# Side-chain replacements in an antibody against a dinitrogenase cofactor biosynthesis protein

Our target is the dinitrogenase iron-molybdenum cofactor biosynthesis protein from Thermodesulfobacteriota.

Here is its sequence: MATGPDAADPGIAHFPTPRRYTMRIAIASTDGKSVNEHFGRTLQFWIYDLGPDGVRFVAARPVTPLSTGDPHHPFDEGRFAGIAEAIEDCRRVYCARIGDRPAAELAARGIEVVVQPGPLPAAP

And here is our starting antibody Fv, with its heavy (HC) and light (LC) chains each numbered sequentially: VH: EVQLVESGGGLVQPGGSLRLSCAASGFTVRSNGMTWVRQAPGKGLEWVSYIPNGVNVTYYADSVKGRFTISRDNSKNTLYLQMNSLRAEDTAVYYCARIQIIGFEFPFDVWGQGTLVTVSS VL: DIQMTQSPSSLSASVGDRVTITCQASQDIDTFLNWYQQKPGKAPKLLIYDASKLQTGVPSRFSGSGSGTDFTFTISSLQPEDIATYYCQQTFKLPYTFGQGTKVEIK

A model of the two together, with the target as the first chain:
Amino acid sequence: MATGPDAADPGIAHFPTPRRYTMRIAIASTDGKSVNEHFGRTLQFWIYDLGPDGVRFVAARPVTPLSTGDPHHPFDEGRFAGIAEAIEDCRRVYCARIGDRPAAELAARGIEVVVQPGPLPAAP
Amino acid sequence: EVQLVESGGGLVQPGGSLRLSCAASGFTVRSNGMTWVRQAPGKGLEWVSYIPNGVNVTYYADSVKGRFTISRDNSKNTLYLQMNSLRAEDTAVYYCARIQIIGFEFPFDVWGQGTLVTVSS
Amino acid sequence: DIQMTQSPSSLSASVGDRVTITCQASQDIDTFLNWYQQKPGKAPKLLIYDASKLQTGVPSRFSGSGSGTDFTFTISSLQPEDIATYYCQQTFKLPYTFGQGTKVEIK
């Protein structure tokens, strides 16, 4: 069997040309299939790479939720920083809802906010 | 039945202010991304500003940042563009448009007729 | 910012001719490209989104192709009502930039 870095099975594992991925997105979700969580309440972000042939799952990244349930509920810069770090490589974040302050903080970091609850737009 | 109608254009002196309105019918501005695009006389289209569906975060072209403010009034189903510190290069027809979300694409699928802003001494 | 460059700036063709307009992005924008038609004195109208997908109600003589940086818009058989300026636009990254436009006229 021919060998190289991927010598395990080049002839049977037919990989055509490598997929080109041009955009990474984060999804606030309970299951990675639907945009169904509030940005500030999600327990994790599901990370996908988009390309001409569809979407590819990258990771589920746990976070400490921005919302604490505290009635005074001031914006927690430390919790936001943790979330921002977890999604800093993403161009867009998809969520069912988001507050204006977190959305402004994401925009300042060059991350586009998309509020679109429902199924993750199509993989083919 | 889906329609956008701009108003509020006119003649204004440099340094002046003007507020454009864009009245929507057949859909709600609350539930849709909305944008402003301008076209200087005899020139091409230039994106100006965007406000996404469902949240009041706003995005601006560098040429207008700090001078223009996009907003919406959901009770009046109307989009606004507040234009301050106007300059001669802001002279253009201003269009509002709806951004449709189709999969991961953001086409501008509905446009108003435009309103002319002329900034001149 | 992503610069969008169209060619040609203008063209003149006969009814029934095949018309081709190209659009080049200054960086890879995948298929995040739209085409608009603007008739004189009118607002732009969306024709094609996602590089190649025809908007509802748009005649099938209009088509688009391409990905990455090089895109093509085609009118397979030019009609008198197709006199307009055509714009490409990327929606890959803010600011959502347009090409400079291509004016299409009838000979």

Every structure and outcome that follows is a computed prediction, plausible but untested by experiment.

## 1. HC P52T/N56S/F106I

We begin with the starting design as our template. HC P52 grazes target V113, HC N56 hydrogen-bonds to target D100 through both backbone and side chain, and HC F106 rests against target R92 and V114. Judged against the template, the P52T/N56S/F106I variant's predicted hold is far looser. It has no reliable pose, so we cannot trace the damage to one replacement.

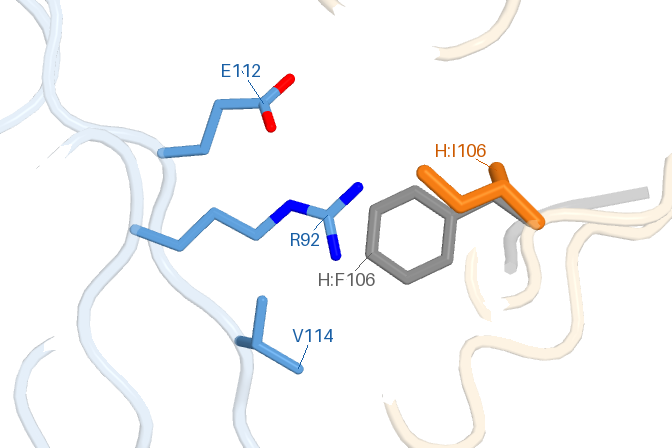
HC F106I, overlaid on the template's pose near target R92, E112 and V114, with the old side chain gray, the new one orange and the target blue. Only one of the repeated predictions is pictured each time, with dashes for its possible hydrogen bonds; the text follows the consensus of the predictions, so the two can differ.

## 2. HC Y59H and LC L94F

HC Y59 touches target A107 and hydrogen-bonds to the target backbone at V113, while LC L94 meets target E112. If we apply both replacements, binding is expected to fall sharply. The pose is uncertain. Histidine may be too short for that bond, or phenylalanine too bulky for its site.

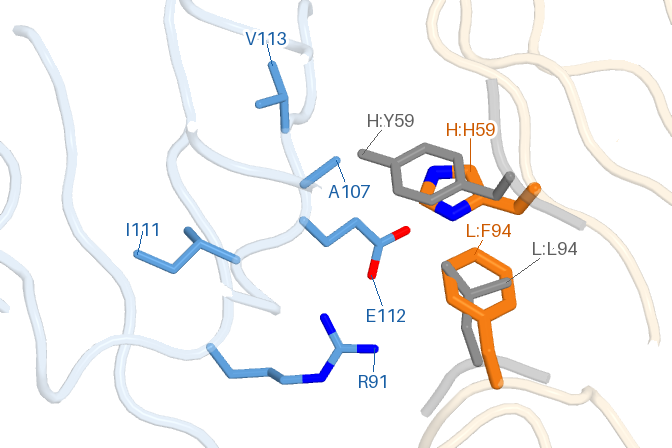
HC Y59H and LC L94F near target A107, E112 and V113.

## 3. LC D30W

LC D30, in CDR-L1, hydrogen-bonds to target T22 and lies against target G51 and P52. The computed verdict on D30W is reduced binding. Tryptophan touches target L50 and G51 and bonds to the latter's backbone, which perhaps does not repay the lost bond to target T22.

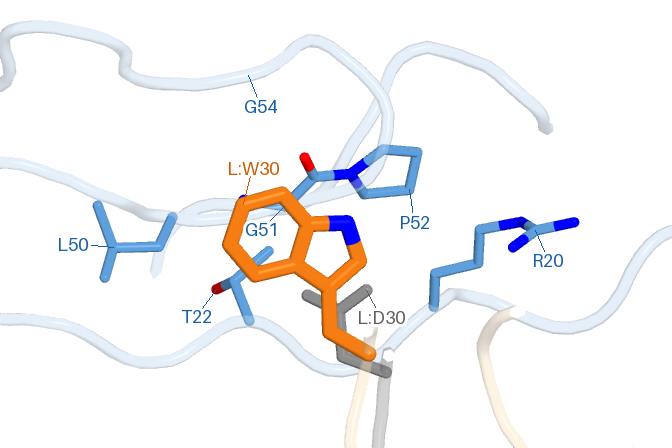
LC D30W near target T22, L50, G51 and P52.

## 4. HC N56S/F106I

Now we leave HC P52 alone and change just HC N56, at target D100, and HC F106, at target R92 and V114. This variant's modelled hold is much looser than the template's. Again no dependable pose emerges. The pair is enough to do harm, possibly because both side chains lose reach.

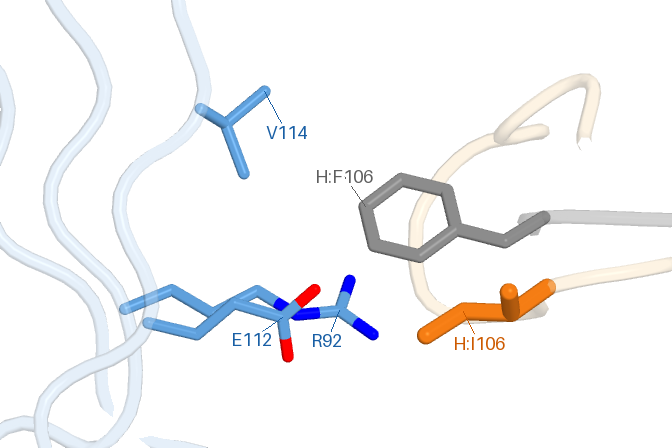
HC F106I near target R92, E112 and V114.

## 5. HC G103D and LC F92L

HC G103 skims target Q116 and P121, and LC F92 covers target T22, M23 and R91. With these replacements, predicted binding drops steeply. Without a trustworthy pose, we can only suspect that aspartate crowds CDR-H3 or that leucine covers less than the ring does.

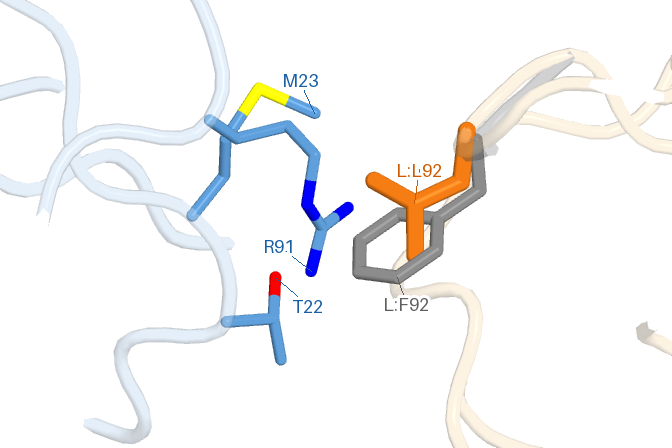
LC F92L, overlaid on the template's pose near target T22, M23 and R91.

## 6. HC F104M/F106D

HC F104 nestles among target I25, L50, V55, Y94 and P121, while HC F106 leans on target R92 and V114. The predicted verdict is greatly reduced binding. The complex cannot be placed reliably. Removing both rings probably strips away hydrophobic packing, and offering an acid to target R92 apparently does not compensate.

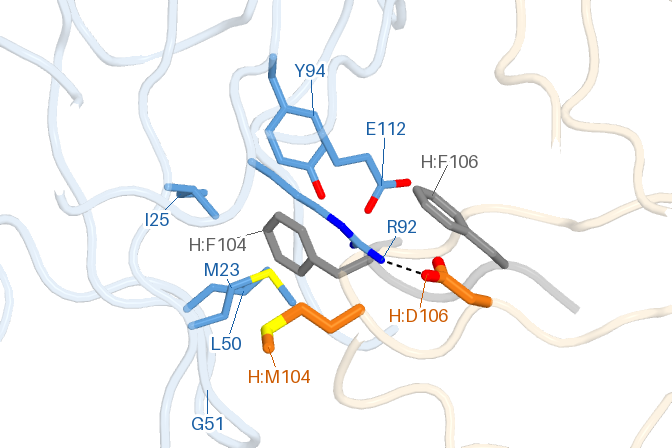
HC F104M/F106D near target I25, L50, R92 and Y94.

## 7. HC P52R/F106P

HC P52 has only light contact with target V113, whereas HC F106 presses on target R92 and V114. Against the template, this variant's computed grip is far weaker. No clear pose results. Arginine may overfill its space, and proline may distort CDR-H3 as well as removing an aromatic surface.

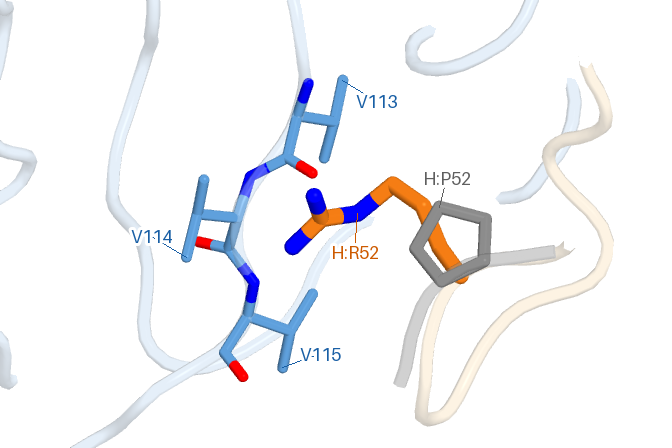
HC P52R, overlaid on the template's pose near target V113, V114 and V115.

## 8. LC Y96H

LC Y96, in CDR-L3, hydrogen-bonds to target E112. If we put histidine there, binding is predicted to go down. Histidine scarcely reaches the glutamate, although HC F106 now touches it. Tyrosine's length and hydroxyl seem to be what this acid needs.

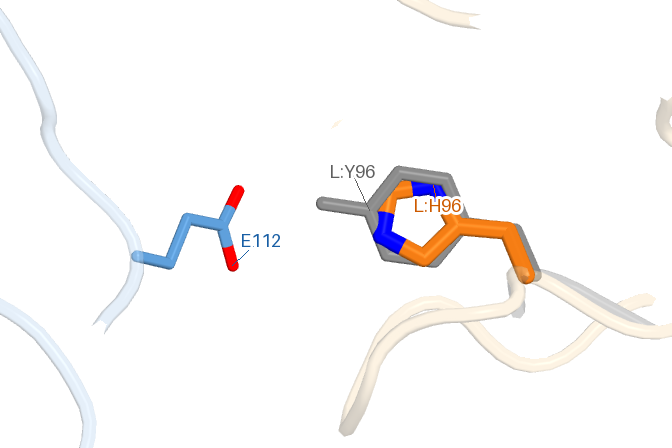
LC Y96H beside target E112.

## 9. LC F92D

We return to LC F92 and its contacts with target T22, M23 and R91. The modelled verdict on F92D is severely reduced binding. We get no reliable pose, but this single replacement suggests that the site prefers a broad nonpolar surface to a charge, despite the neighbouring arginine.

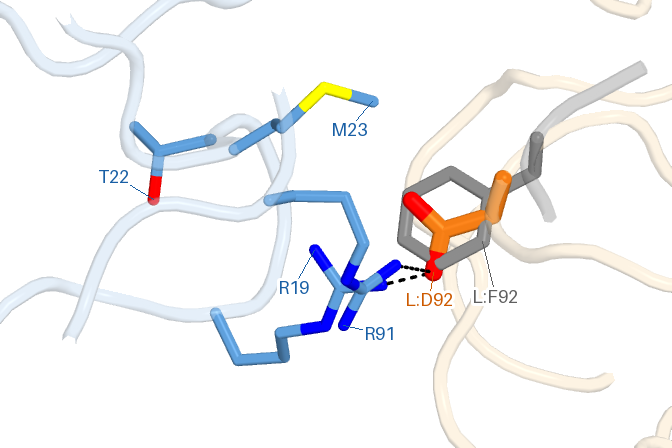
LC F92D near target T22, M23 and R91.

## 10. HC V57A and LC D30W/F92W

HC V57 touches target A103, LC D30 bonds to target T22, and LC F92 covers target T22, M23 and R91. Judged against the template, this variant's predicted hold is firmer, and it becomes our template.

HC A57 keeps its contact, and LC W30 spreads over target L50, G51, P52 and P124. LC W92 adds target Y21 and a backbone hydrogen bond to target R91. Elsewhere, HC Y59 gains a bond to the target backbone at I111, while LC D28 loses its salt bridge to target R20. Since D30W alone is unfavorable, the larger ring at LC 92 is a tempting explanation, but nothing isolates it.

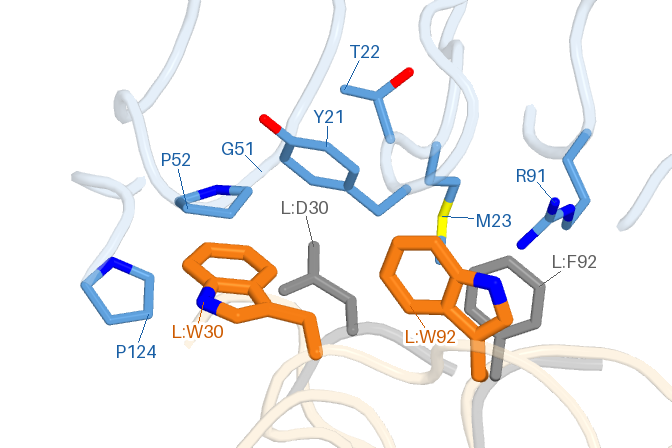
LC D30W/F92W near target Y21, M23, P52, R91 and P124.

## 11. HC P52I and LC W30D

HC P52 brushes target V113, and LC W30 spans target L50, G51, P52 and P124. If we introduce isoleucine and restore aspartate, expected binding falls a long way. The pose is unresolved. A branched side chain may disturb CDR-H2, or the acid may suit this template poorly.

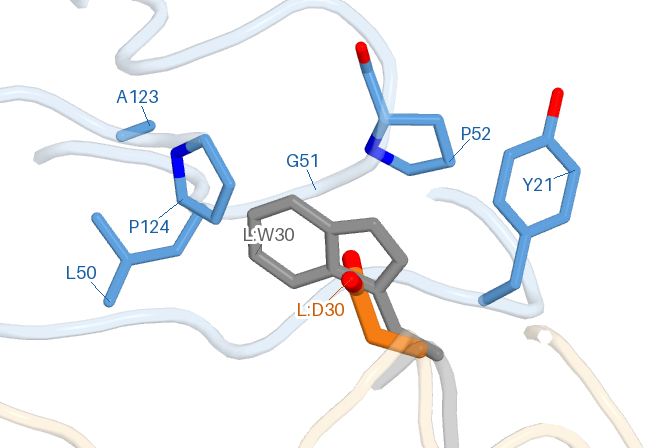
LC W30D, overlaid on the template's pose near target L50, G51, P52 and P124.

## 12. LC T31L

LC T31 only just reaches target P124. The computed verdict on T31L is improved binding, so we carry it forward. Leucine settles against that proline, and LC F32 gains contact with target L50. A longer, nonpolar side chain probably matches the proline ring better than threonine does.

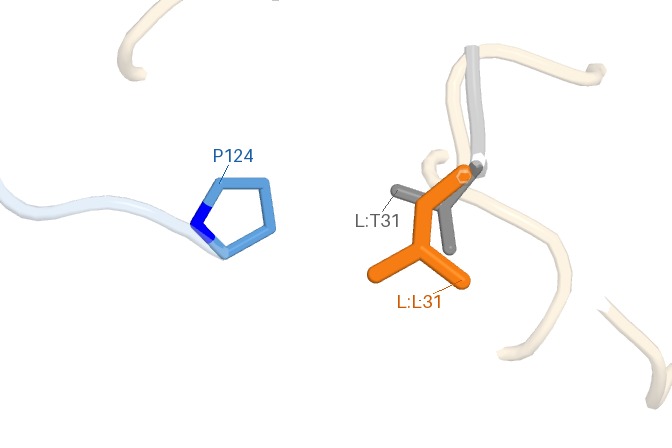
LC T31L beside target P124.

## 13. HC P52A/E105F

HC P52 grazes target V113, and HC E105 has no steady partner on the target. Compared with the template, this variant's modelled hold is firmer, and we keep both replacements.

Alanine still hardly touches the target, while HC F105 lies against target P124. HC Y50 gains a hydrogen bond to target E112, and HC N53 and I101 gain packing on target V115 and V114, respectively. In exchange, HC N56 loses its side-chain bond to target D100, and HC F104 leaves target L120 and A123. The benefit could come from the new ring, a relaxed CDR-H2, or both.

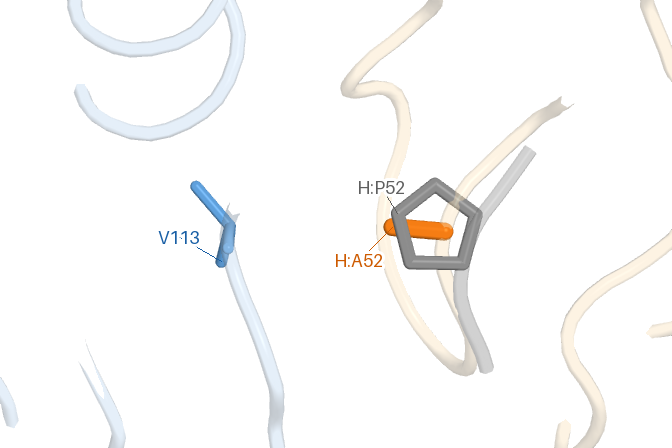
HC P52A beside target V113.

## 14. HC A57Y/F105W/F106D

HC A57 sits against target A103 and V113, HC F105 against target P124, and HC F106 against target R92 and V114. With all three replaced, predicted binding plunges. There is no dependable pose to inspect. Losing HC F106 is a recurring suspect, though either enlarged side chain could also clash.

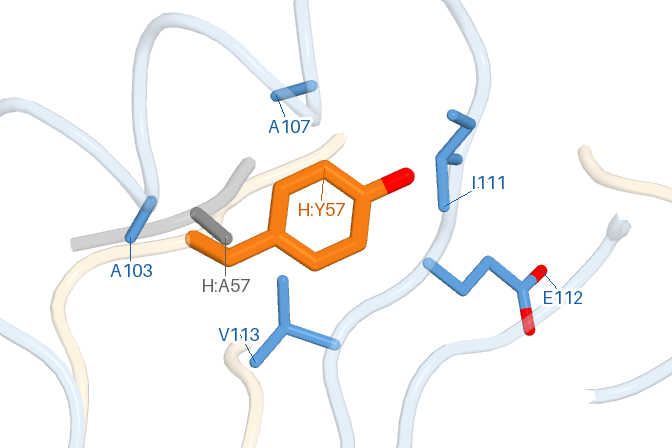
HC A57Y near target A103, A107 and V113.

## 15. LC L94H/Y96H

Both positions face target E112, LC L94 through packing and LC Y96 through a hydrogen bond. The predicted verdict is reduced binding. Neither histidine makes much contact with the glutamate, and HC I101 loses target V114. As with Y96H alone, the missing hydrogen bond is a likely contributor.

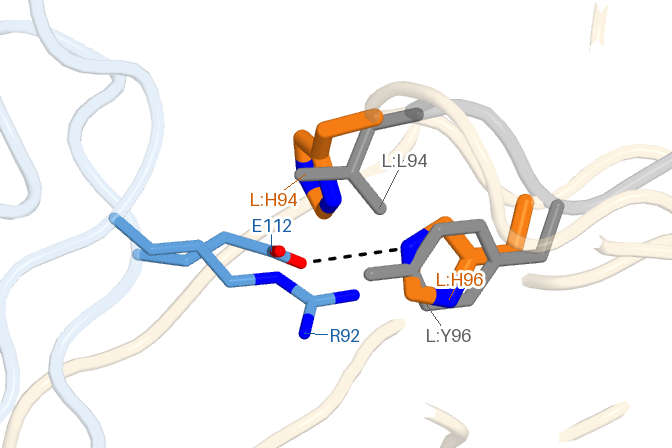
LC L94H/Y96H near target R92 and E112.

## 16. HC V55G/N56S and LC W92F

HC V55 touches target I98, A103 and V115, HC N56 engages target D100, and LC W92 covers target Y21, T22 and M23. Judged against the template, this variant's computed hold is far looser.

Glycine merely brushes target D100, and serine touches it without the backbone bond. Phenylalanine contacts only target M23 and R91, and HC Y50 loses its bond to target E112. Shrinking side chains on both chains probably gives up too much packing.

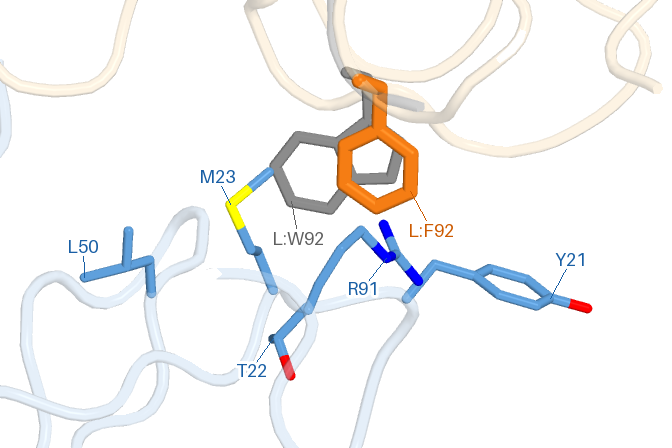
LC W92F near target Y21, T22, M23 and R91.

## 17. LC W30T

LC W30 lies across target L50, G51, P52 and P124. If we substitute threonine, predicted binding stays about flat, and the template keeps its tryptophan. Threonine retains target G51 and P52, while HC I101 gains a backbone bond to target Q116. The large ring appears dispensable here.

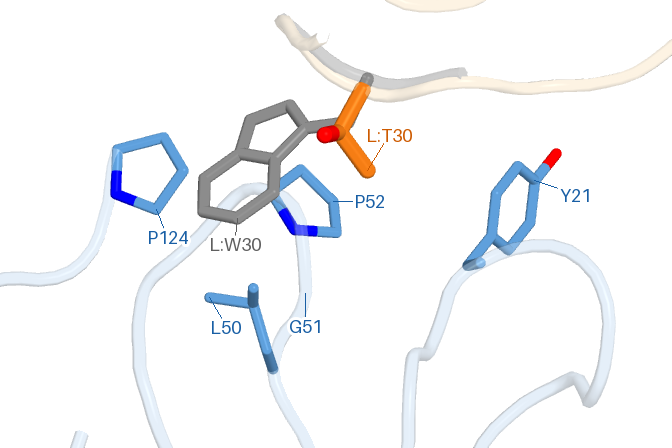
LC W30T near target L50, G51, P52 and P124.

## What this target wants

Our best design is variant 13, carrying HC P52A/V57A/E105F and LC D30W/T31L/F92W. It has a confidently modelled interface and is predicted to bind far better than the starting antibody.

Here is its sequence: VH: EVQLVESGGGLVQPGGSLRLSCAASGFTVRSNGMTWVRQAPGKGLEWVSYIANGVNATYYADSVKGRFTISRDNSKNTLYLQMNSLRAEDTAVYYCARIQIIGFFFPFDVWGQGTLVTVSS VL: DIQMTQSPSSLSASVGDRVTITCQASQDIWLFLNWYQQKPGKAPKLLIYDASKLQTGVPSRFSGSGSGTDFTFTISSLQPEDIATYYCQQTWKLPYTFGQGTKVEIK

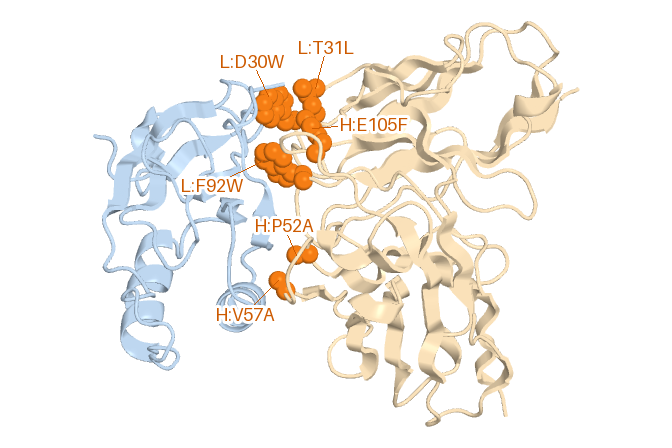
The whole final complex, with the target pale blue, the binder pale orange and the side chains that differ from the start as orange spheres.

The predictions favor an aromatic core: HC F104 in the target's hydrophobic patch around I25, L50 and Y94, HC F106 over target R92 and V114, and a large ring at LC 92 across target Y21 to M23. They also favor nonpolar cover for target P124, most clearly from LC L31 and possibly from HC F105.

Around that core, the favored design has tyrosines at LC 96 and HC 50 bonding to target E112, and another at HC 59 bonding to the target backbone. It keeps HC V55 for packing and HC N56 at target D100, with small side chains at HC 52 and 57. LC 30 accepts threonine about as well as tryptophan.

The predictions argue most directly against aspartate at LC 92 and histidine at LC 96. They also discourage removing the CDR-H3 rings or enlarging HC 52, although that evidence comes only from replacements made in combination.